The target is deoxycytidylate deaminase from Mycobacterium phage D29, with this sequence: MSRPDWDEYFLGIATAAAQRSDCERSKVGAVVVKDRRVRGTGYNGAPAGAAGCSTCPRRLSGAVPGVSDYSSGATRCVAVHAEANALLYCDREDLIGATLYVTREPCYACSNLIAASGIERVVYPKES

The starting minibinder has this sequence: NFPPEFMRALERLKRIARELREKGELSRDEIVERVMSIYIRENHTIPIKEFKYLRRELIRELQ

Predicted starting complex, target first:
């Protein structure tokens, strides 16, 4: 097995970050990379200061608010997407010109956020 | 200045947007979201310059 290329390597790190998620539907991870150094990580979860997934309105009310799917009103999830978390906790100078790796296809809403952040390129796995 | 592959994709996606407009079932914002989602799904590495340019061109096409 040959050594993974850099994109494969950093997607692997994003996969490890996903393991921190307490979301019962899916675990998503993201990493911000610049100059081949990880500058920030994120995983999907409740907003800072909010209770974890066990009190998520999605579970309690059936709503699933998704940064990626604003058209799915009854299934909205209040959890913050991994992409958004990774961006929120990076310094601005680390975002400009960086690559964002995420373990699942970003929704259009998250893609707009990524585009506004100074990120230069986004990478996610092909659907198998 | 974009790669030829991207330019071909851009023209195809603009055609899809026009077809969705002709059906009259979706708002302009919904069409942009739908077509941009196709672009995202078709790719696994997206230069943000391409993403921004495509979005701008779709908005212009649908005006």
């Amino acid at each position: 097995m040959s050594r993974p290329d850099w994109d494969e390597y950093f997607l692997g790190i994003a996969t490890a970050a996903a393991q921190r998620s307490d979301c019962e539907r899916s675990k998503v991870g993201a990493v911000v990379v610049k100059d081949r150094r990880v500058r920030g990580t994120g995983y999907n979860g409740a907003p800072a200061g909010a209770a974890g997934c066990s009190t998520c309105p999605r579970r309690l009310s059936g709503a699933v608010p998704g940064v990626s799917d604003y058209s799915s009103g009854a299934t909205r999830c209040v959890a913050v997407h991994a992409e958004a978390n990774a961006l929120l906790y990076c310094d601005r100078e680390d975002l400009i010109g960086a690559t964002l790796y995420v373990t699942r296809e970003p929704c259009y809403a998250c893609s707009n956020l990524i585009a506004a952040s100074g990120i230069e390129r986004v990478v996610y796995p092909k659907e198998s | 200045n974009f790669p030829p592959e991207f330019m071909r994709a851009l023209e195809r996606l603009k055609r899809i947007a026009r077809e969705l407009r002709e059906k009259g079932e979706l708002s302009r914002d919904e069409i942009v979201e739908r077509v941009m989602s196709i672009y995202i799904r078709e790719n696994h590495t997206i230069p943000i310059k391409e993403f921004k340019y495509l979005r701008r061109e779709l908005i212009r096409e649908l005006q």

Every structure here is predicted, and every verdict on binding is computed from the modelled interface rather than measured.

We begin with I40A/R41K/I46F/F51M, and the predicted effect is strongly negative. In the starting binder, Ile40 and Arg41 lie against the target's Glu105, Ile46 against its Tyr124, and Phe51 against a target helix bearing Tyr108, Ser111, Asn112 and Ala115. With all four changed, the binder cannot be placed reliably, and we cannot tell which mutation is responsible. The start remains our working design.

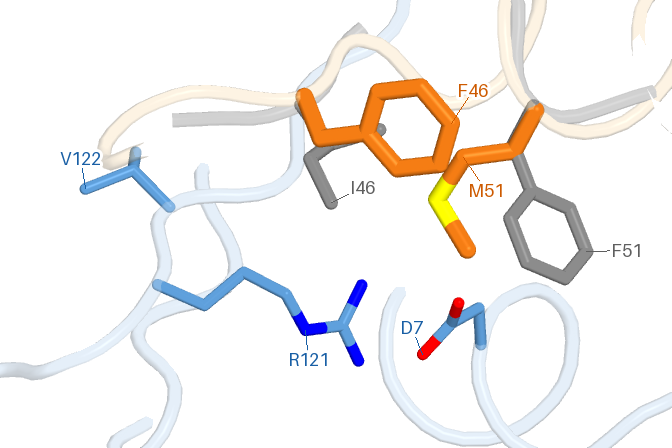
F51M and I46F near target Asp7, Arg121 and Val122, with the old binder overlaid on the new pose; old side chains are gray, new ones orange and target residues blue. Here and below, any dashes link polar atoms that lie close in one sampled model; only those that persist from model to model count as bonds in the text.

R41Y, on its own, is predicted to weaken binding greatly. The binder's Arg41, on its second helix, rests against Glu105 in a target loop, whereas the tyrosine mutant has no dependable pose. A reasonable inference is that this acidic neighbor prefers a flexible, positively charged side chain to a neutral ring.

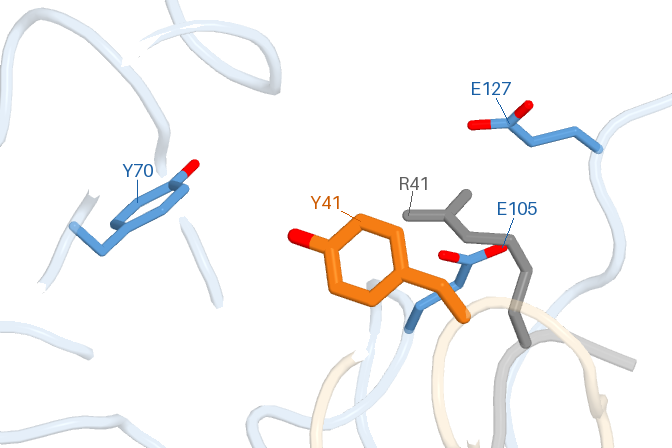
R41Y with the target's Tyr70, Glu105 and Glu127.

With N43L, predicted binding is essentially unchanged, so we keep asparagine. This binder loop residue makes a backbone hydrogen bond to the target's Tyr124, and leucine does the same. A bond made by the main chain can survive a change of side chain, which probably explains the tolerance.

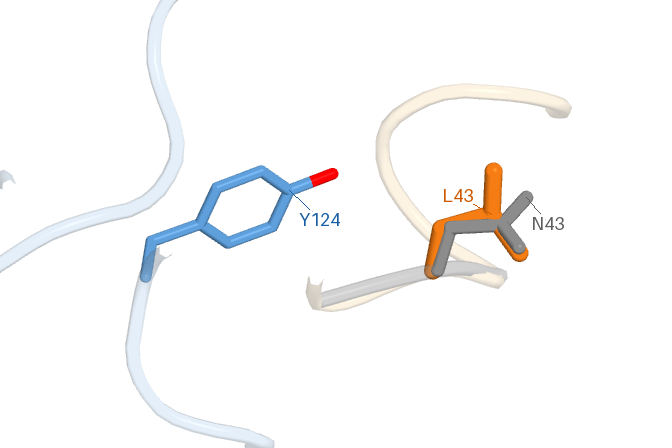
N43L beside the target's Tyr124.

The mutant I40L/P47N/F51N/K52L is expected to hurt badly, and it finds no convincing position on the target. On the binder's third helix, it removes both the Phe51 ring and the Lys52 side chain that hydrogen-bonds to the backbone of target Ala115. Either loss could matter, but Ile40 and the lightly engaged Pro47 change too.

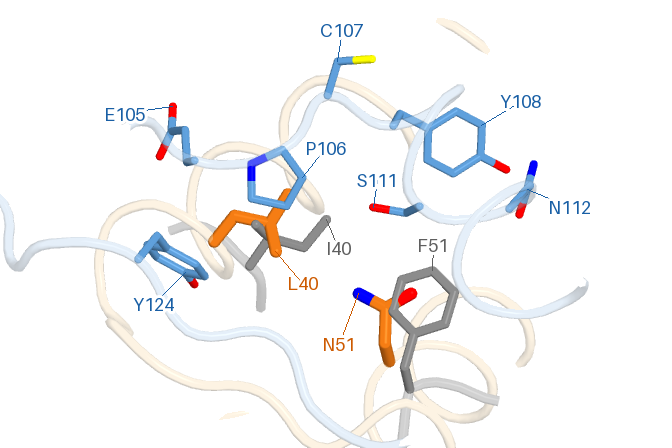
I40L and F51N among target residues including Pro106, Tyr108, Asn112 and Tyr124.

Next comes V32I/I46K/L54A, which is expected to make little difference and is not adopted. On the binder's short strand, Lys46 preserves the backbone hydrogen bond with target Val122, and trades isoleucine's packing against target Tyr124 for a hydrogen bond to Ser111. The new bond may offset the lost packing. Binder position 32 only grazes the target before and after, and position 54 makes no lasting contact.

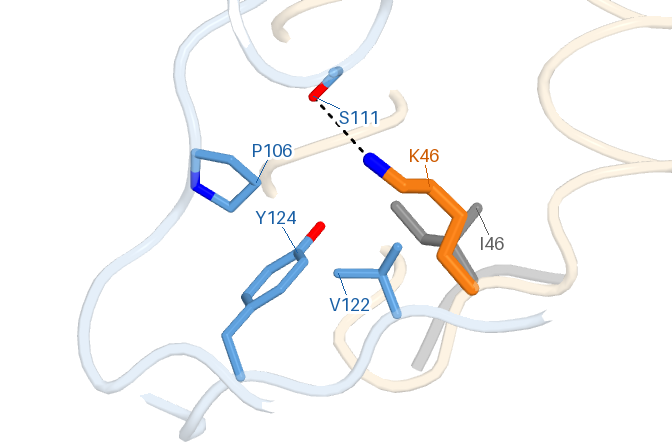
I46K with the target's Pro106, Ser111, Val122 and Tyr124.

For T45V the predicted effect is slightly positive, and this mutant becomes the working design. Threonine and valine have nearly the same shape, and at this strand position both lie against the target's Arg121 and Val123. The contacts are unchanged, so they don't explain the gain. Perhaps a methyl group suits the nonpolar Val123 a little better than a hydroxyl does.

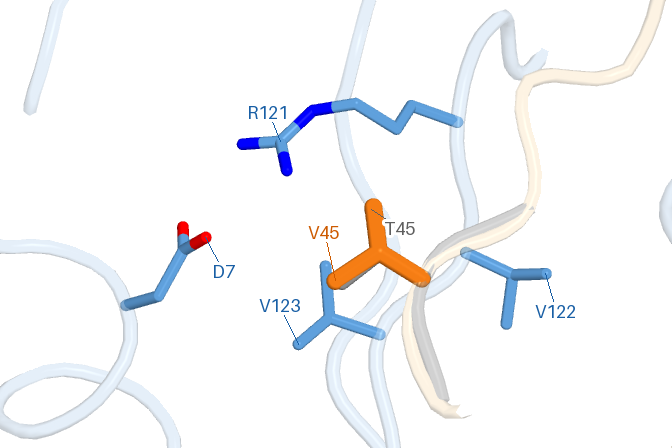
T45V with the target's Asp7, Arg121, Val122 and Val123.

Now we make F51Y, which is predicted to weaken binding severely. The binder's Phe51 fits against Tyr108, Ser111, Asn112 and Ala115 on the target helix, and with just a hydroxyl added the modelled complex becomes unreliable. In this particular sequence, the binder may be unable to settle where the hydroxyl has both room and a partner.

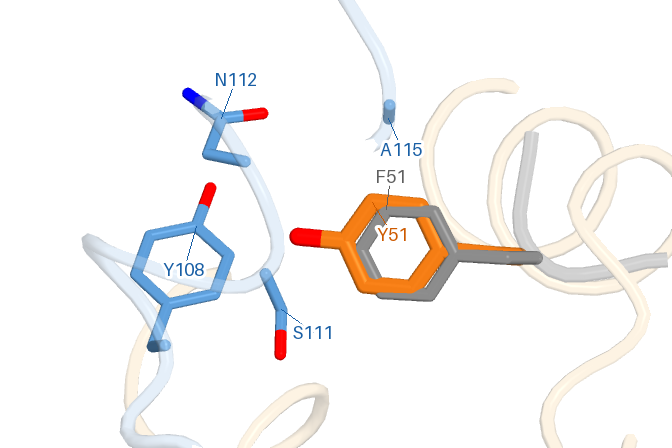
F51Y with the target's Tyr108, Ser111, Asn112 and Ala115.

I40Y/H44D/I48W/F51Y has a large negative predicted effect and no trustworthy pose. It puts a bulky tryptophan where the binder's Ile48 nestles against target Ala115, Ile119 and Glu120, and alters two binder residues that hydrogen-bond to target Tyr124. Since F51Y alone already fares so poorly here, we learn little about the other three mutations.

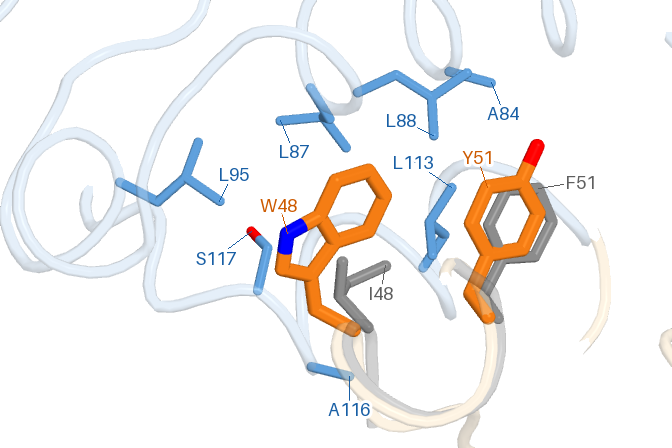
I48W and F51Y near target Leu87, Leu88, Leu113 and Ala116, with the old binder overlaid on the new pose.

H44F/F51L/R55H is expected to hurt a great deal. Beforehand, the binder's His44 leans on target Lys126, its Phe51 covers the target helix, and its Arg55 hydrogen-bonds to Asn112 there. Afterwards the placement is too uncertain to read contacts from. Leucine offers less surface than phenylalanine and histidine less reach than arginine, but neither is tested alone.

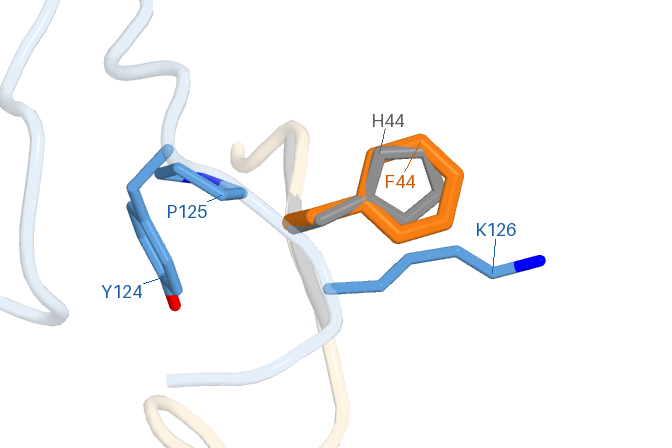
H44F with the target's Tyr124, Pro125 and Lys126.

The predicted effect of H44I/I46M/I48M is neutral, and the working design stays. The three binder positions keep their main-chain hydrogen bonds with target Tyr124, Val122 and Glu120, respectively, so the pairing along the target's strand survives. Met48 also reaches target Ile114 and Val122, while the binder's Lys52 loses its bond to Ala115. Gains and losses may simply cancel.

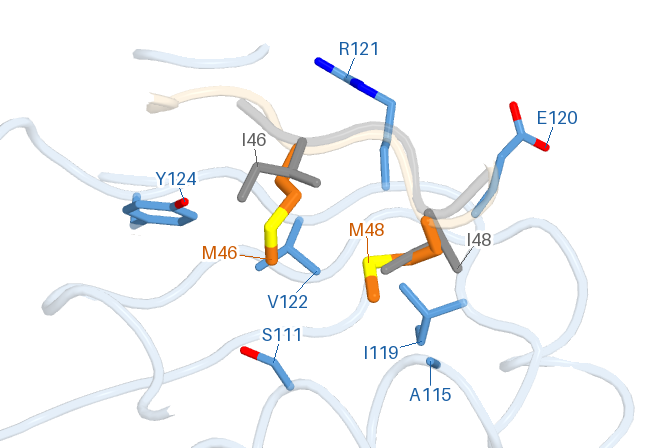
I48M and I46M among target residues including Ala115, Glu120, Val122 and Tyr124.

Taken alone, I46V is predicted to weaken binding. Valine keeps the backbone bond with target Val122 and still touches Tyr124, but, being a carbon shorter, it no longer packs against Val122. New contacts elsewhere, including one from the binder's Ile48 to that same valine, apparently do not compensate. This suggests that reach matters at position 46.

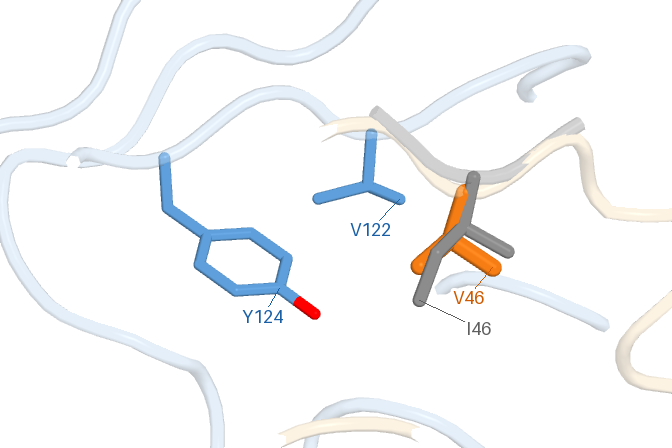
I46V with the target's Val122 and Tyr124.

I40Y leaves predicted binding about where it was. From the binder's second helix, tyrosine retains isoleucine's contacts with target Glu105, Pro106 and Tyr124, and adds packing and a hydrogen bond with Ser111. Meanwhile the binder's Val45 loses touch with target Arg121, and its Lys52 gives up the bond to Ala115. There seems to be room for a ring but no net reward, so we keep isoleucine.

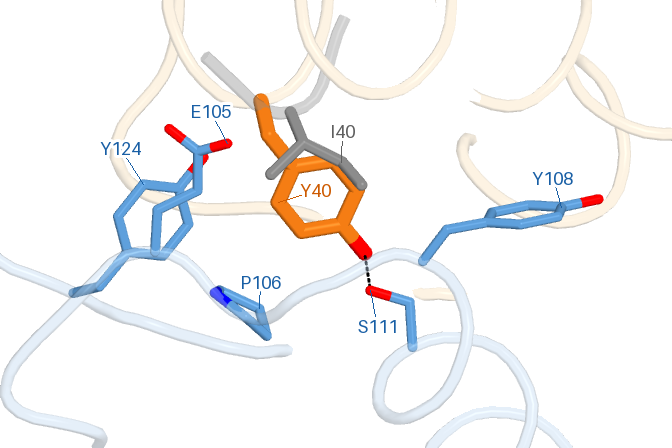
I40Y with the target's Glu105, Pro106, Tyr108, Ser111 and Tyr124.

With I40V/R41Y/N43W/I46D the predicted effect is sharply negative, and no clear binding mode emerges. In the working design, Arg41 forms salt bridges with target Glu105 and Glu127, which tyrosine cannot do. R41Y could account for the result by itself, although a short, charged aspartate also seems a poor substitute for Ile46 against target Val122 and Tyr124.

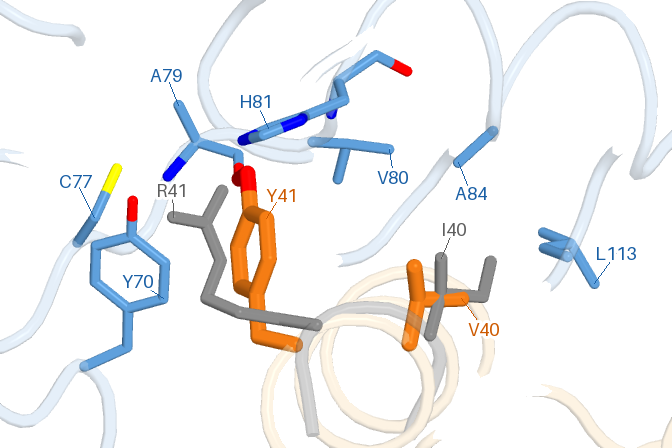
R41Y and I40V near target Tyr70, Val80, His81 and Leu113, with the old binder overlaid on the new pose.

The single mutation I46T is expected to hurt severely. Isoleucine's snug fit against target Val122 and Tyr124 gives way to a complex we cannot rely on. Threonine is as short as valine and polar as well, which probably compounds the problem. The longer methionine and lysine, both tolerated in combinations, offer more reach.

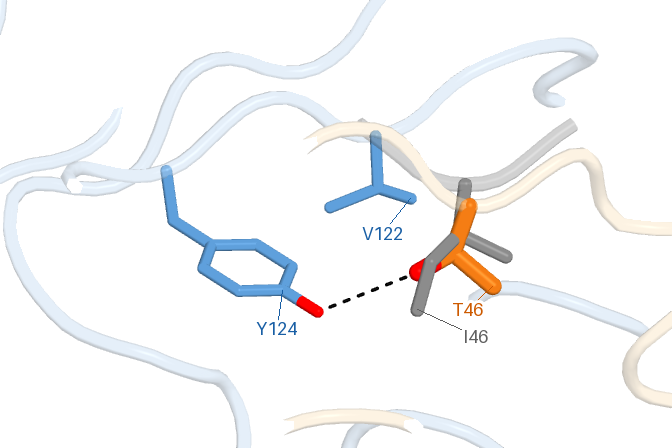
I46T with the target's Val122 and Tyr124.

H44R/I46F/I48P/F51I is predicted to weaken binding by a wide margin, leaving the binder's position unresolved. Its Ile48 normally shares a main-chain hydrogen bond with target Glu120, and proline, which lacks an amide hydrogen and constrains the backbone, could disrupt that. But the Phe51 ring goes too, along with two side chains beside the target's strand, so the cause remains open.

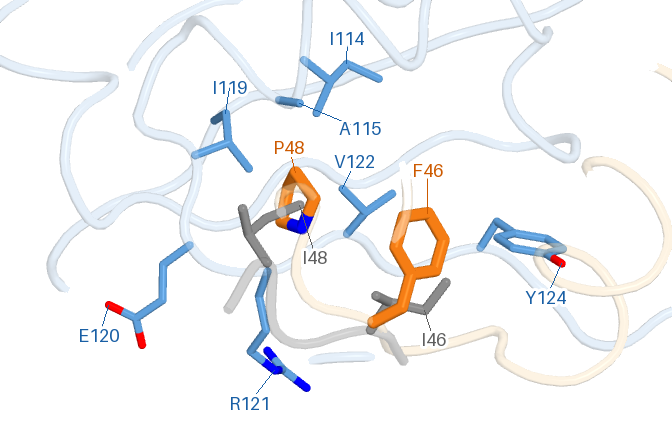
I48P and I46F among target residues including Ala115, Glu120, Val122 and Tyr124.

V32I/Y39R/P47D is expected to help, and we carry it forward as the working design. The contacts do not show why. Binder position 32 still just brushes target Tyr108, position 39 has no stable partner, and a few contacts elsewhere disappear. Asp47, replacing a proline on the binder's strand, only skims target Glu120. The benefit might lie in the binder's own conformation, but no single mutation can be credited.

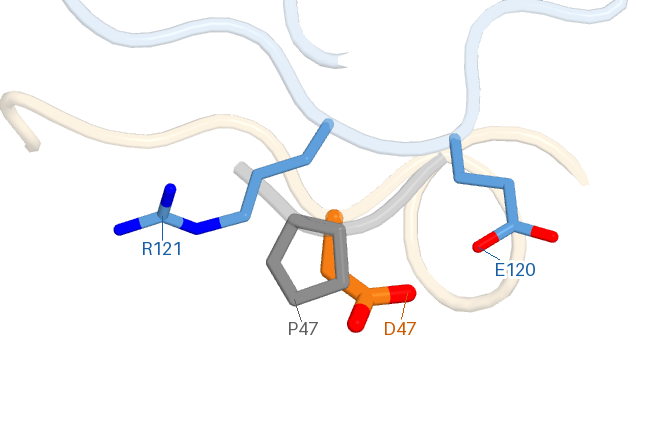
P47D with the target's Glu120 and Arg121.

For N43H/I46F/I48A/F51I, the predicted effect is heavily negative, and the pose is doubtful. The binder's Asn43 hardly engages the target at this stage, but its Ile46, Ile48 and Phe51 form a nonpolar patch over target Val122, Tyr124 and Ala115. Enlarging one of these side chains and shrinking the other two plausibly spoils the fit.

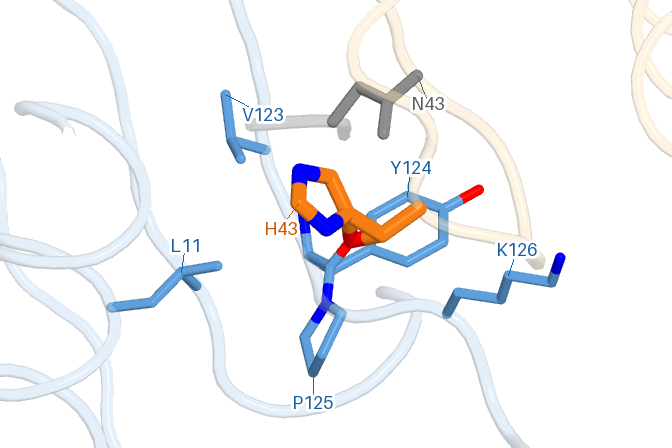
N43H near target Val123, Tyr124, Pro125 and Lys126, with the old binder overlaid on the new pose.

E33F/R41H/N43F is expected to hurt greatly, and yields no credible placement. The working design rests Glu33 on target Tyr108 and pairs Arg41 with target Glu105 in a salt bridge. Histidine is shorter than arginine and mostly uncharged, so losing that bridge is a likely factor, though the two new phenylalanines may contribute.

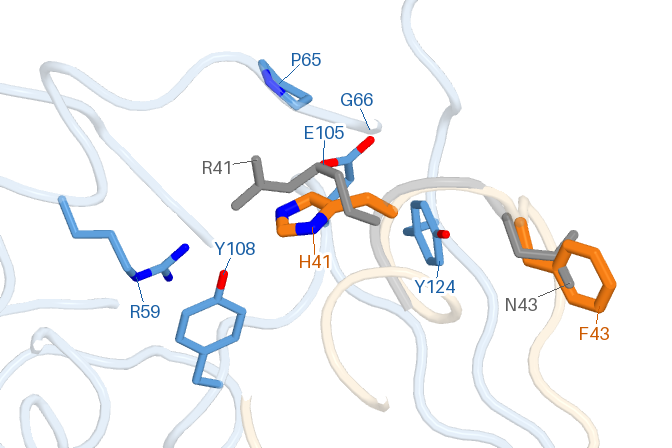
R41H and N43F near target Arg59, Glu105, Tyr108 and Tyr124, with the old binder overlaid on the new pose.

I32V/R39Y/R41K/F51Y is predicted to strengthen binding, and becomes the working design. Binder positions 32 and 39 return to their original residues, still with little or no target contact, and Lys41 maintains the salt bridge with target Glu105. Tyr51 lies against target Ser111 and Ala115, gives up phenylalanine's packing on Tyr108, and now meets Asn112 through a hydrogen bond. Recall that F51Y alone has a strongly negative predicted effect. This sequence differs from that mutant only by Lys41 and Asp47, so one or both apparently make the tyrosine acceptable, in a way the contacts don't reveal.

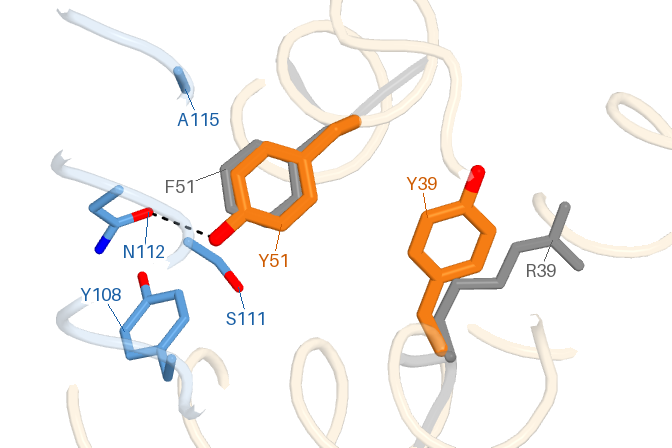
F51Y and R39Y with the target's Tyr108, Ser111, Asn112 and Ala115.

That mutant is the best design overall, and its predicted binding is far better than the start's. It carries R41K/T45V/P47D/F51Y, has a confidently modelled interface, and reads: NFPPEFMRALERLKRIARELREKGELSRDEIVERVMSIYIKENHVIDIKEYKYLRRELIRELQ

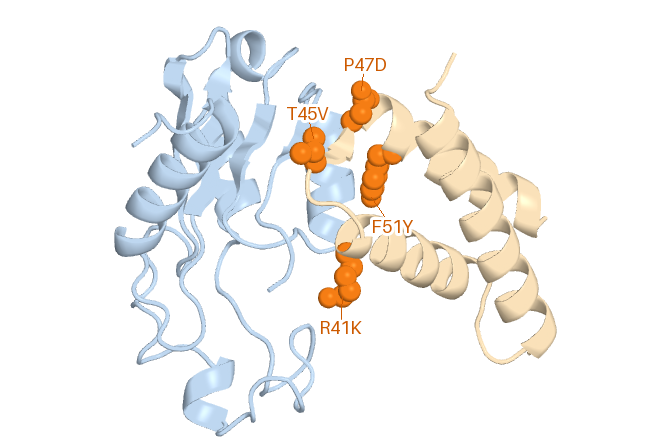
The final complex, with the target in pale blue, the binder in pale orange and the side chains that differ from the start as orange spheres.

So what does this target want from a binder? The predictions favor a short strand and its flanking residues running along the target's own strand, with binder positions 44, 46 and 48 making main-chain bonds to target Tyr124, Val122 and Glu120. Position 46 needs reach and some nonpolar character, as isoleucine provides. Position 48 accepts isoleucine or methionine, and valine has a slight edge over threonine at 45.

On one side of that strand, they favor a flexible positive charge at binder position 41, facing target Glu105, and a sizeable residue such as isoleucine or tyrosine at 40, over target Pro106. On the other, they favor an aromatic ring at 51 against the target helix, supported by the binder's Glu33 and Met36 on Tyr108, Lys52 on Ala115 and Arg55 on Asn112.

The predictions argue against a neutral ring at 41 and short side chains at 46, especially polar ones. Every mutant without an aromatic residue at 51 also fares poorly, though always alongside other mutations. Tyrosine there depends on the rest of the sequence, so it should be judged in the design that will carry it.